# Mutating a minibinder against a bifunctional enoyl-CoA hydratase/phosphate acetyltransferase

The binder covered an exposed strand edge, an adjoining helical surface rich in small and nonpolar residues, and loops bearing several histidines. This surface belonged to the bifunctional enoyl-CoA hydratase/phosphate acetyltransferase of Comamonadaceae, represented here by what may be a single domain.

Target sequence: MTADVSTASTPAPIAPGTEFGGRRVLTEHQLELAIALTGGTHPVHTSASAAQAAGFRGRIFHGAVSAALMAAAIGAHFRDEQIALLEQNNRFAAPTHPGDVLDSAWTVDEVRAAKRSGDTILALRGRMTNQDGVVVLESRATVLLRRPS

Starting minibinder, 79 residues: GLDARQSARPYDADALGRPVLEVTVEVTDDDGVTLTRTRTFPAPPPTDFGSLEYAAQLAELDPVDTFSDADFAAARRAR

Structure prediction before any mutation:
């Protein structure tokens, strides 16, 4: 569920310690879309028996899916702003599977004015957890927030 | 198993000031062998964080799909 669209049109003050996030349910259909989109056909994505032989409980998503969903939570929070991703660093801590419920949580660590008037640089730290409380992704991001000057 | 990290960042790749997106993946196997690969995409920093296009760029260097068992075996032989 993304943030309320009507309230997102008003610029919110950004302070260190601000928290935001999102929740997504992964589906079998989304895994098929990920395979088709990426061309990543390693047997652990396509075959439950191959995934089990590799030590997973079933087929797993590409790590890029969790990384992109983590970034999407930033985009949803700032959906009415001009923003750009300057850097995202990820550590993949556990696989994700169809049926997982992923909770993305970001904290703003630092807010600083950039050289251009109206620009703000945000340093973000985050993690994504599944329905069992397992951390699947640790992430850091640097985001440019640009407002009219 | 795998100990995997990925970064995605823009940087100024030429004297013309044109930005690129750089994606790097690093994967370490159970034997401690680490493989790394980097690709660049001549594109501005992503502004649509929810797009499948960004996901596809990250997937060019996915931690699961980038390196094969043969890649790790070859690296072990070169040690």
């Amino acid at each position: 569920m993304t943030a309320d669209v009507s309230t997102a049109s008003t610029p919110a003050p950004i302070a260190p310690g601000t928290e935001f996030g999102g929740r997504r349910v992964l589906t079998e259909h989304q895994l098929e879309l990920a395979i088709a989109l990426t061309g990543g056909t390693h047997p652990v994505h396509t075959s439950a028996s191959a995934a089990q032989a590799a030590g997973f409980r079933g087929r797993i998503f590409h790590g890029a899916v969790s990384a992109a969903l983590m970034a999407a939570a930033i985009g949803a929070h700032f959906r009415d702003e001009q923003i750009a991703l300057l850097e995202q660093n990820n550590r993949f801590a556990a696989p994700t599977h169809p049926g997982d419920v992923l909770d993305s949580a970001w904290t703003v660590d630092e807010v600083r004015a950039a050289k251009r008037s109206g620009d703000t640089i945000l340093a973000l730290r985050g993690r994504m957890t599944n329905q069992d409380g397992v951390v699947v992704l640790e992430s850091r991001a640097t985001v440019l927030l640009r407002r009219p000057s | 198993g795998l100990d995997a990290r990925q970064s995605a960042r823009p940087y100024d790749a030429d004297a013309l000031g044109r930005p690129v997106l750089e994606v790097t993946v690093e994967v370490t196997d159970d034997d401690g062998v680490t493989l790394t690969r980097t690709r660049t995409f001549p594109a501005p920093p992503p502004t649509d964080f929810g797009s499948l296009e960004y996901a596809a760029q990250l997937a060019e260097l996915d931690p699961v799909d980038t390196f094969s068992d043969a890649d790790f075996a070859a690296a072990r032989r070169a040690r």

All structures and binding outcomes described here were computational predictions, and none was measured.

At the start, the binder's first strand paired with the target's strand edge at Gln88, Asn90 and Phe92. Its first helix lay against the target's helices, and the following loop reached target His42, His45 and His62. Each variant carried one mutation and was compared with its parent, the incumbent, which was the best design up to that point.

## D62E

Binder Asp62, in the loop after the first helix, rested against target His62 and hydrogen-bonded to the backbone of Gly63 and Ala64. With glutamate there, the variant ranked far worse and was discarded.

Glu62 kept those contacts, but binder Pro63 left target Gly63, and two hydrogen bonds disappeared: binder Asp65 to target His45, and binder Pro46 to target Leu85. Reaching the same backbone groups with an extra methylene probably displaced the loop.

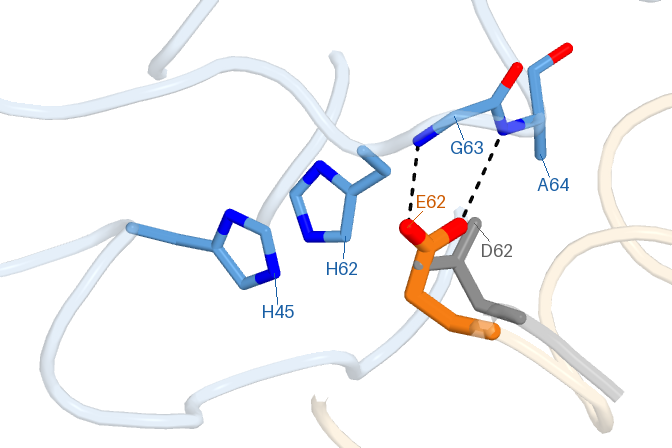
D62E is shown with the old side chain in gray, the new one in orange, and target His45, His62, Gly63 and Ala64 in blue. These views use one predicted model apiece and draw its polar contacts as dashes; the text goes by what most predictions agree on, which may be fewer bonds.

## A59R

Arginine replaced Ala59, a residue of the binder's first helix that touched target Thr38. The mutation was predicted to be strongly deleterious, and the starting design remained the incumbent.

The arginine could not be placed reliably, so its contacts were unknown. A long, charged side chain may not have fitted a space that suited a methyl group.

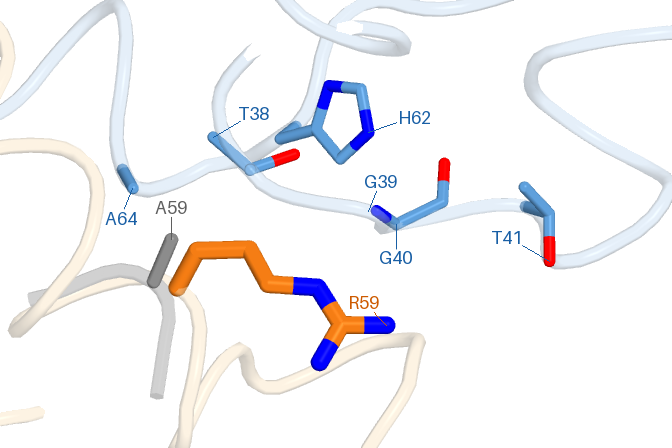
A59R appears with target Thr38, Gly40, His62 and Ala64.

## L58M

Leu58, on the same binder helix, lay against target Ala64 and Ala67. When it became methionine, the modelled interface deteriorated sharply, and the mutation was dropped.

Met58 only grazed those alanines and target Asn90, and binder Pro46 lost its backbone hydrogen bond to target Leu85. A flexible, unbranched chain probably sat less well on this patch than a compact, branched one.

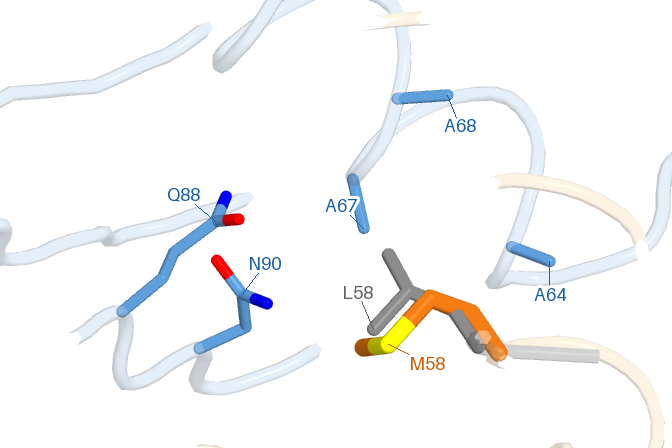
L58M is drawn beside target Ala64, Ala67 and Asn90.

## A15D

Binder Ala15, a loop residue with no consistent target contact, was changed to aspartate. This variant ranked better and became the incumbent.

Asp15 made no lasting contact either. Binder Tyr11, however, settled against target Ala84 and Leu85 and formed a backbone hydrogen bond with Leu85, while binder Pro46 lost its own. The effect was presumably indirect, and the contacts did not reveal how the aspartate caused it.

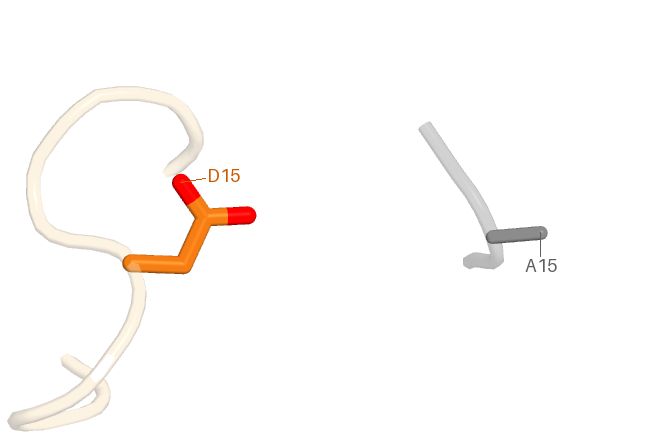
A15D is shown with the old binder laid onto the new pose and no target residue near enough to draw.

## P10W

In the binder's first strand, Pro10 touched target Leu85 and Leu86. Its replacement by tryptophan was predicted to be beneficial and was carried forward with A15D.

Trp10 retained both contacts and added a backbone hydrogen bond with target Leu86. Binder Tyr11 gave up its recent contacts, and Pro46 bonded to target Leu85 again. Proline lacks an amide hydrogen, so the gain may have come as much from extended strand pairing as from the indole ring.

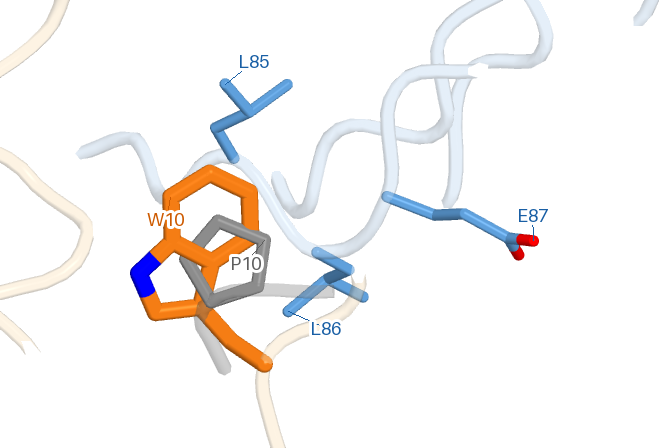
P10W lies alongside target Leu85, Leu86 and Glu87.

## Q6W

Binder Gln6 paired through its backbone with target Asn90 and leaned on Phe92. Tryptophan at this strand position was far inferior by the score and was not kept.

Trp6 preserved the pairing and touched target Ala67, Gln88, Asn90 and Phe92, while binder Phe49 lost contact with target Val143. These contacts did not readily explain the size of the decline, although the site may have suited a slender, neutral polar side chain.

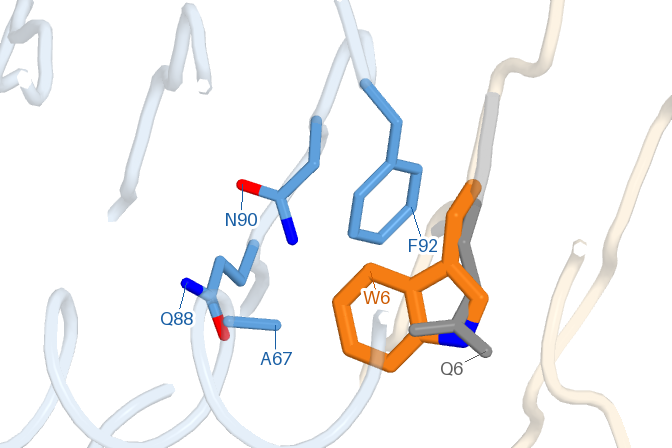
Target Ala67, Gln88, Asn90 and Phe92 are shown around Q6W.

## A55L

Leucine was substituted for Ala55, which only brushed target Leu37, Ala64 and Ala68 from the binder's first helix. The modelled interface improved, and A55L joined A15D and P10W in the incumbent.

Leu55 nestled against target Leu37, Val65 and Ala68. Contacts also formed from binder Pro45, Leu58 and Asp65 to target Leu86, Ala67 and Gly40, respectively. The larger side chain likely filled a nonpolar gap that alanine had left open.

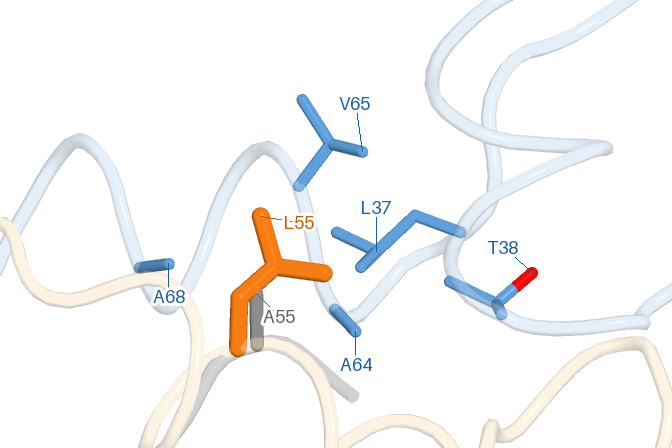
A55L is shown among target Leu37, Ala64, Val65 and Ala68.

## F49G

From a binder loop, Phe49 reached target Ala71, Ile74, Gly75, Ile83, Ala84, Leu85 and Val143. Reducing it to glycine was predicted to be roughly neutral, so the incumbent stood.

Gly49 exchanged that packing for a backbone hydrogen bond with target Ala72, and binder Asp65 lost its contacts with target Gly40 and His42. The new bond may have offset the losses, or the ring may have contributed less than its many neighbours suggested.

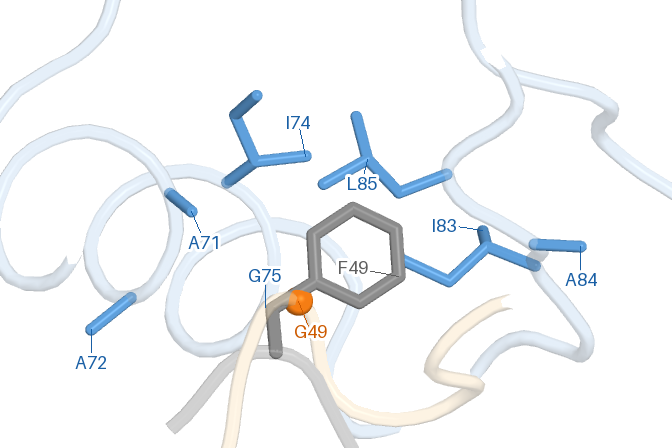
F49G appears with target Ala71, Ala72, Ile74, Gly75, Ile83 and Leu85.

## L58V

Binder Leu58, in contact with target Ala64 and Ala67, was shortened to valine. The variant ranked about level with the incumbent, which kept its leucine.

Val58 reached only Ala64, while binder Thr47 gained a contact with target Ala84. Taken with the methionine result, this suggested that a compact, branched shape mattered more than reach.

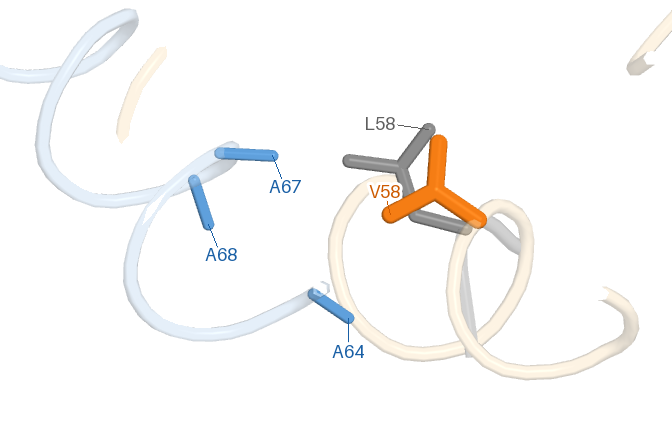
L58V is drawn with target Ala64, Ala67 and Ala68.

## P46R

Binder loop residue Pro46 touched target Leu85 and shared a backbone hydrogen bond with it. Arginine in its place left the ranking essentially unchanged and was not adopted.

Arg46 merely skimmed target Ile83. Binder Pro45 also parted from target Leu86, and binder Asp65 from target Gly40 and His42. These contacts appeared dispensable, since no obvious new interaction replaced them.

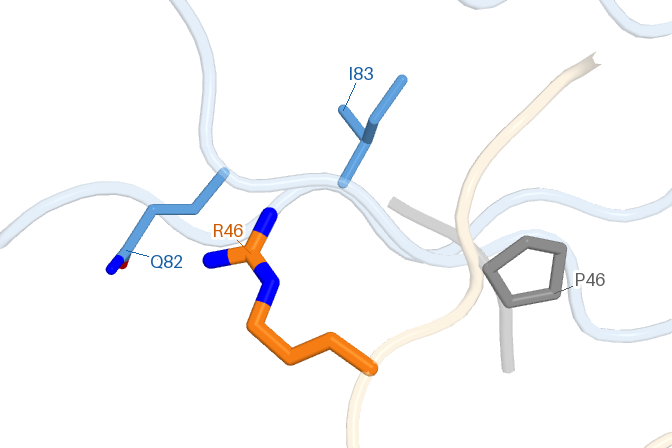
P46R is shown near target Gln82 and Ile83, with the old binder laid onto the new pose.

## D65F

Binder Asp65 sat in a loop against target Gly40, hydrogen-bonding to His45 and to the backbone of His42. The phenylalanine variant was inferior by the score, and aspartate stayed.

The ring contacted target His42, Val44, His45 and Ile60 but could not reproduce the hydrogen bonds. Binder Asp62 also lost its contact with target His62 and its bond to Ala64. Nonpolar packing apparently did not make up for the disturbed polar network.

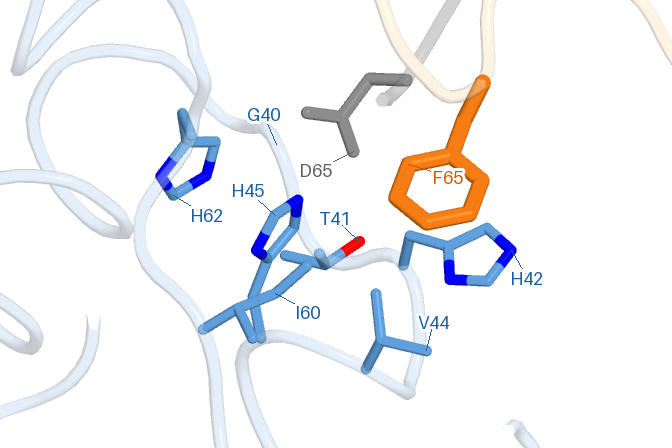
D65F is pictured with target Gly40, His42, Val44, His45 and Ile60.

## E26R

Arginine reversed the charge of Glu26, which lay in the binder's second strand without any persistent target contact. The mutation was predicted to be neutral and was left behind.

Arg26 likewise stayed clear of the target, which probably explained the outcome. Binder Pro45, Pro46 and Asp65 lost packing against target Leu86, Leu85 and Gly40, respectively, at no evident cost.

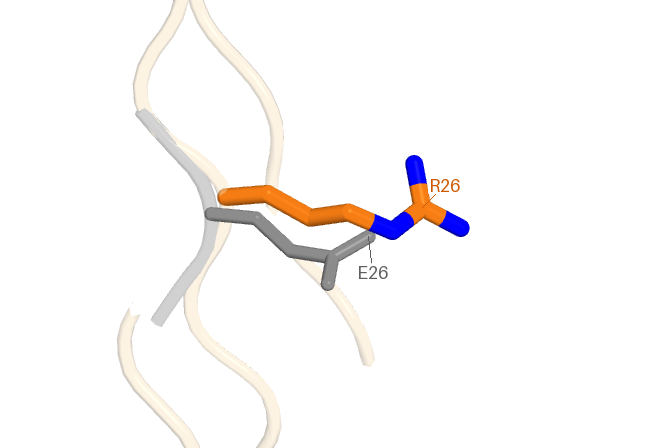
E26R is shown with no target residue close enough to draw.

## Q6D

Binder Gln6, paired with target Asn90 and touching Phe92, was changed to aspartate. The variant ranked far below the incumbent and was rejected.

Asp6 had no stable contact, and the binder shifted. Its Ala4 and Arg5 left target Phe92 and Arg91, while its Trp10 met target Leu144 and Arg146, and its Leu21 met target Leu85. Aspartate is short, charged and poorly suited to strands, which may have loosened the pairing.

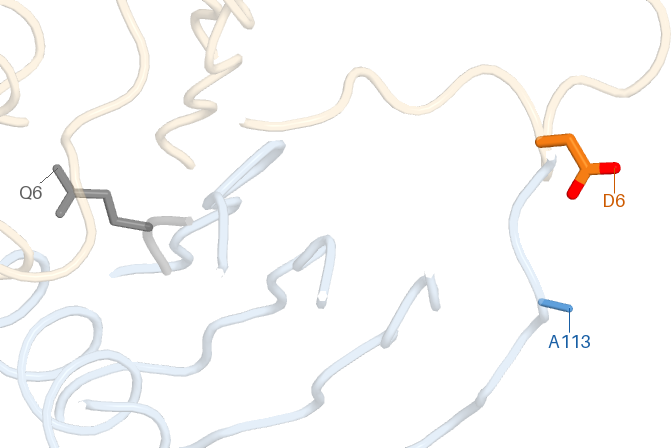
Q6D appears near target Ala113, with the old binder laid onto the new pose.

## A59V

Valine replaced Ala59, the binder helix residue resting on target Thr38. The modelled interface deteriorated, so alanine was retained.

Val59 touched target His62 and Ala64 as well as Thr38, but binder Leu55 lost target Leu37, and binder Asp65 lost target Gly40 and His42. Added bulk probably wedged the surfaces apart, consistent with the larger penalty for arginine.

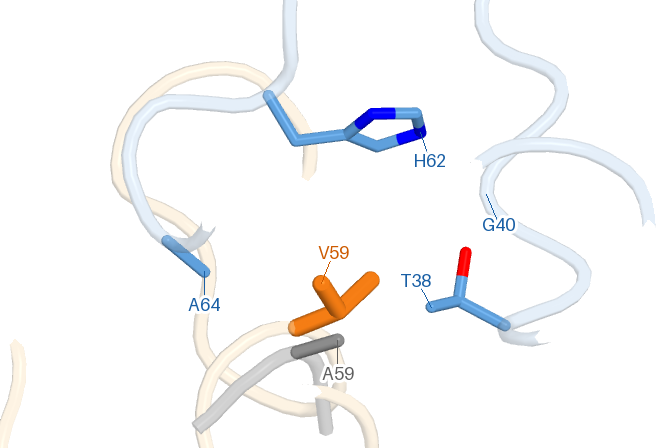
A59V is drawn beside target Thr38, Gly40, His62 and Ala64.

## F49I

Binder Phe49, lodged between the target helix carrying Ala71 and the strands carrying Leu85 and Val143, became isoleucine. The result was neither superior nor inferior by the score, and the incumbent was unchanged.

Ile49 kept target Ala71, Gly75, Ile83, Ala84 and Leu85 but missed Ile74 and Val143, and some other binder loop contacts shifted. As with glycine, the aromatic ring seemed unnecessary.

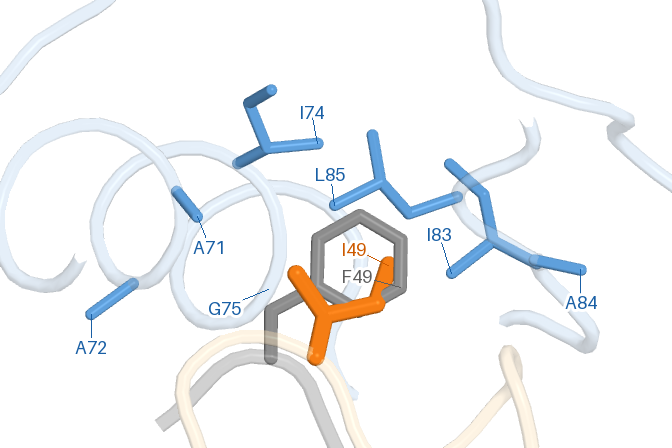
F49I is shown with target Ala71, Ile74, Gly75, Ile83, Ala84 and Leu85.

## Q6Y

Tyrosine took the place of binder Gln6, the strand residue in contact with target Asn90 and Phe92. It was predicted to be strongly deleterious and was not carried forward.

Tyr6 maintained the backbone bond and the Phe92 contact, and also reached target Ala67. Binder Ser7 gained target Asn89, while binder Asp65 lost target Gly40 and His42. As with tryptophan, a ring extending toward the target helix may have disturbed the fit elsewhere.

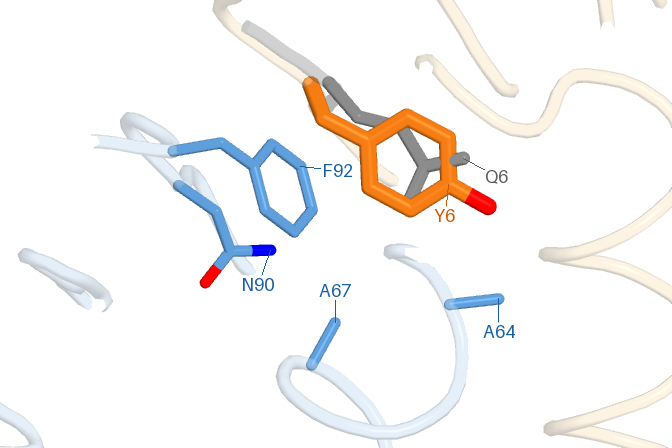
Q6Y appears with target Ala64, Ala67, Asn90 and Phe92.

## The design carrying A15D, P10W and A55L

The best design combined these three mutations, ranked far better than the start, and had a confidently predicted interface.

Final sequence: GLDARQSARWYDADDLGRPVLEVTVEVTDDDGVTLTRTRTFPAPPPTDFGSLEYLAQLAELDPVDTFSDADFAAARRAR

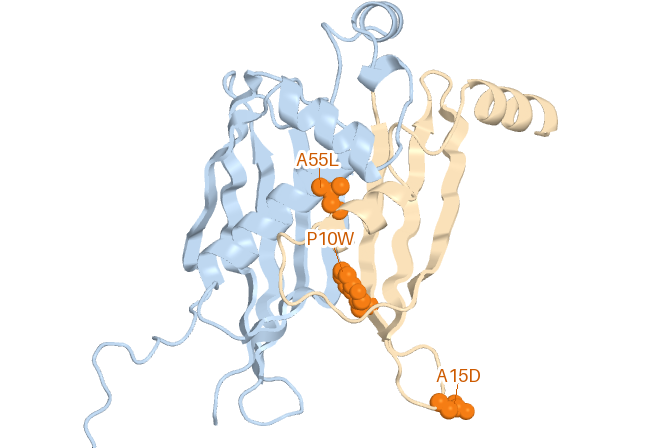
The final complex is shown with the target in pale blue, the binder in pale orange, and the side chains that differ from the start as orange spheres.

## What the predictions favored

The predictions favored a binder strand paired with the target edge from Leu86 to Phe92, through the backbones of binder Ala4, Gln6, Ala8 and Trp10. Tryptophan, which can donate a backbone hydrogen bond, outranked proline at position 10. Glutamine far outranked both aromatic residues and aspartate at position 6. Away from the interface, aspartate was preferred to alanine at position 15 for unclear reasons.

On the binder helix, the preferred side chains were nonpolar and matched to the available room: leucine at 55 against target Leu37, Val65 and Ala68, leucine or valine at 58, and a small alanine at 59. In the following loop, aspartates at 62 and 65 supplied hydrogen bonds around the target's histidines. Binder positions 26, 46 and 49 tolerated the substitutions tried, despite the extensive contacts of Phe49.

The predictions disfavored methionine at 58, extra bulk at 59, a longer acid at 62, aspartate at 6, and aromatic rings at 6 or 65, even where the new side chain touched more of the target.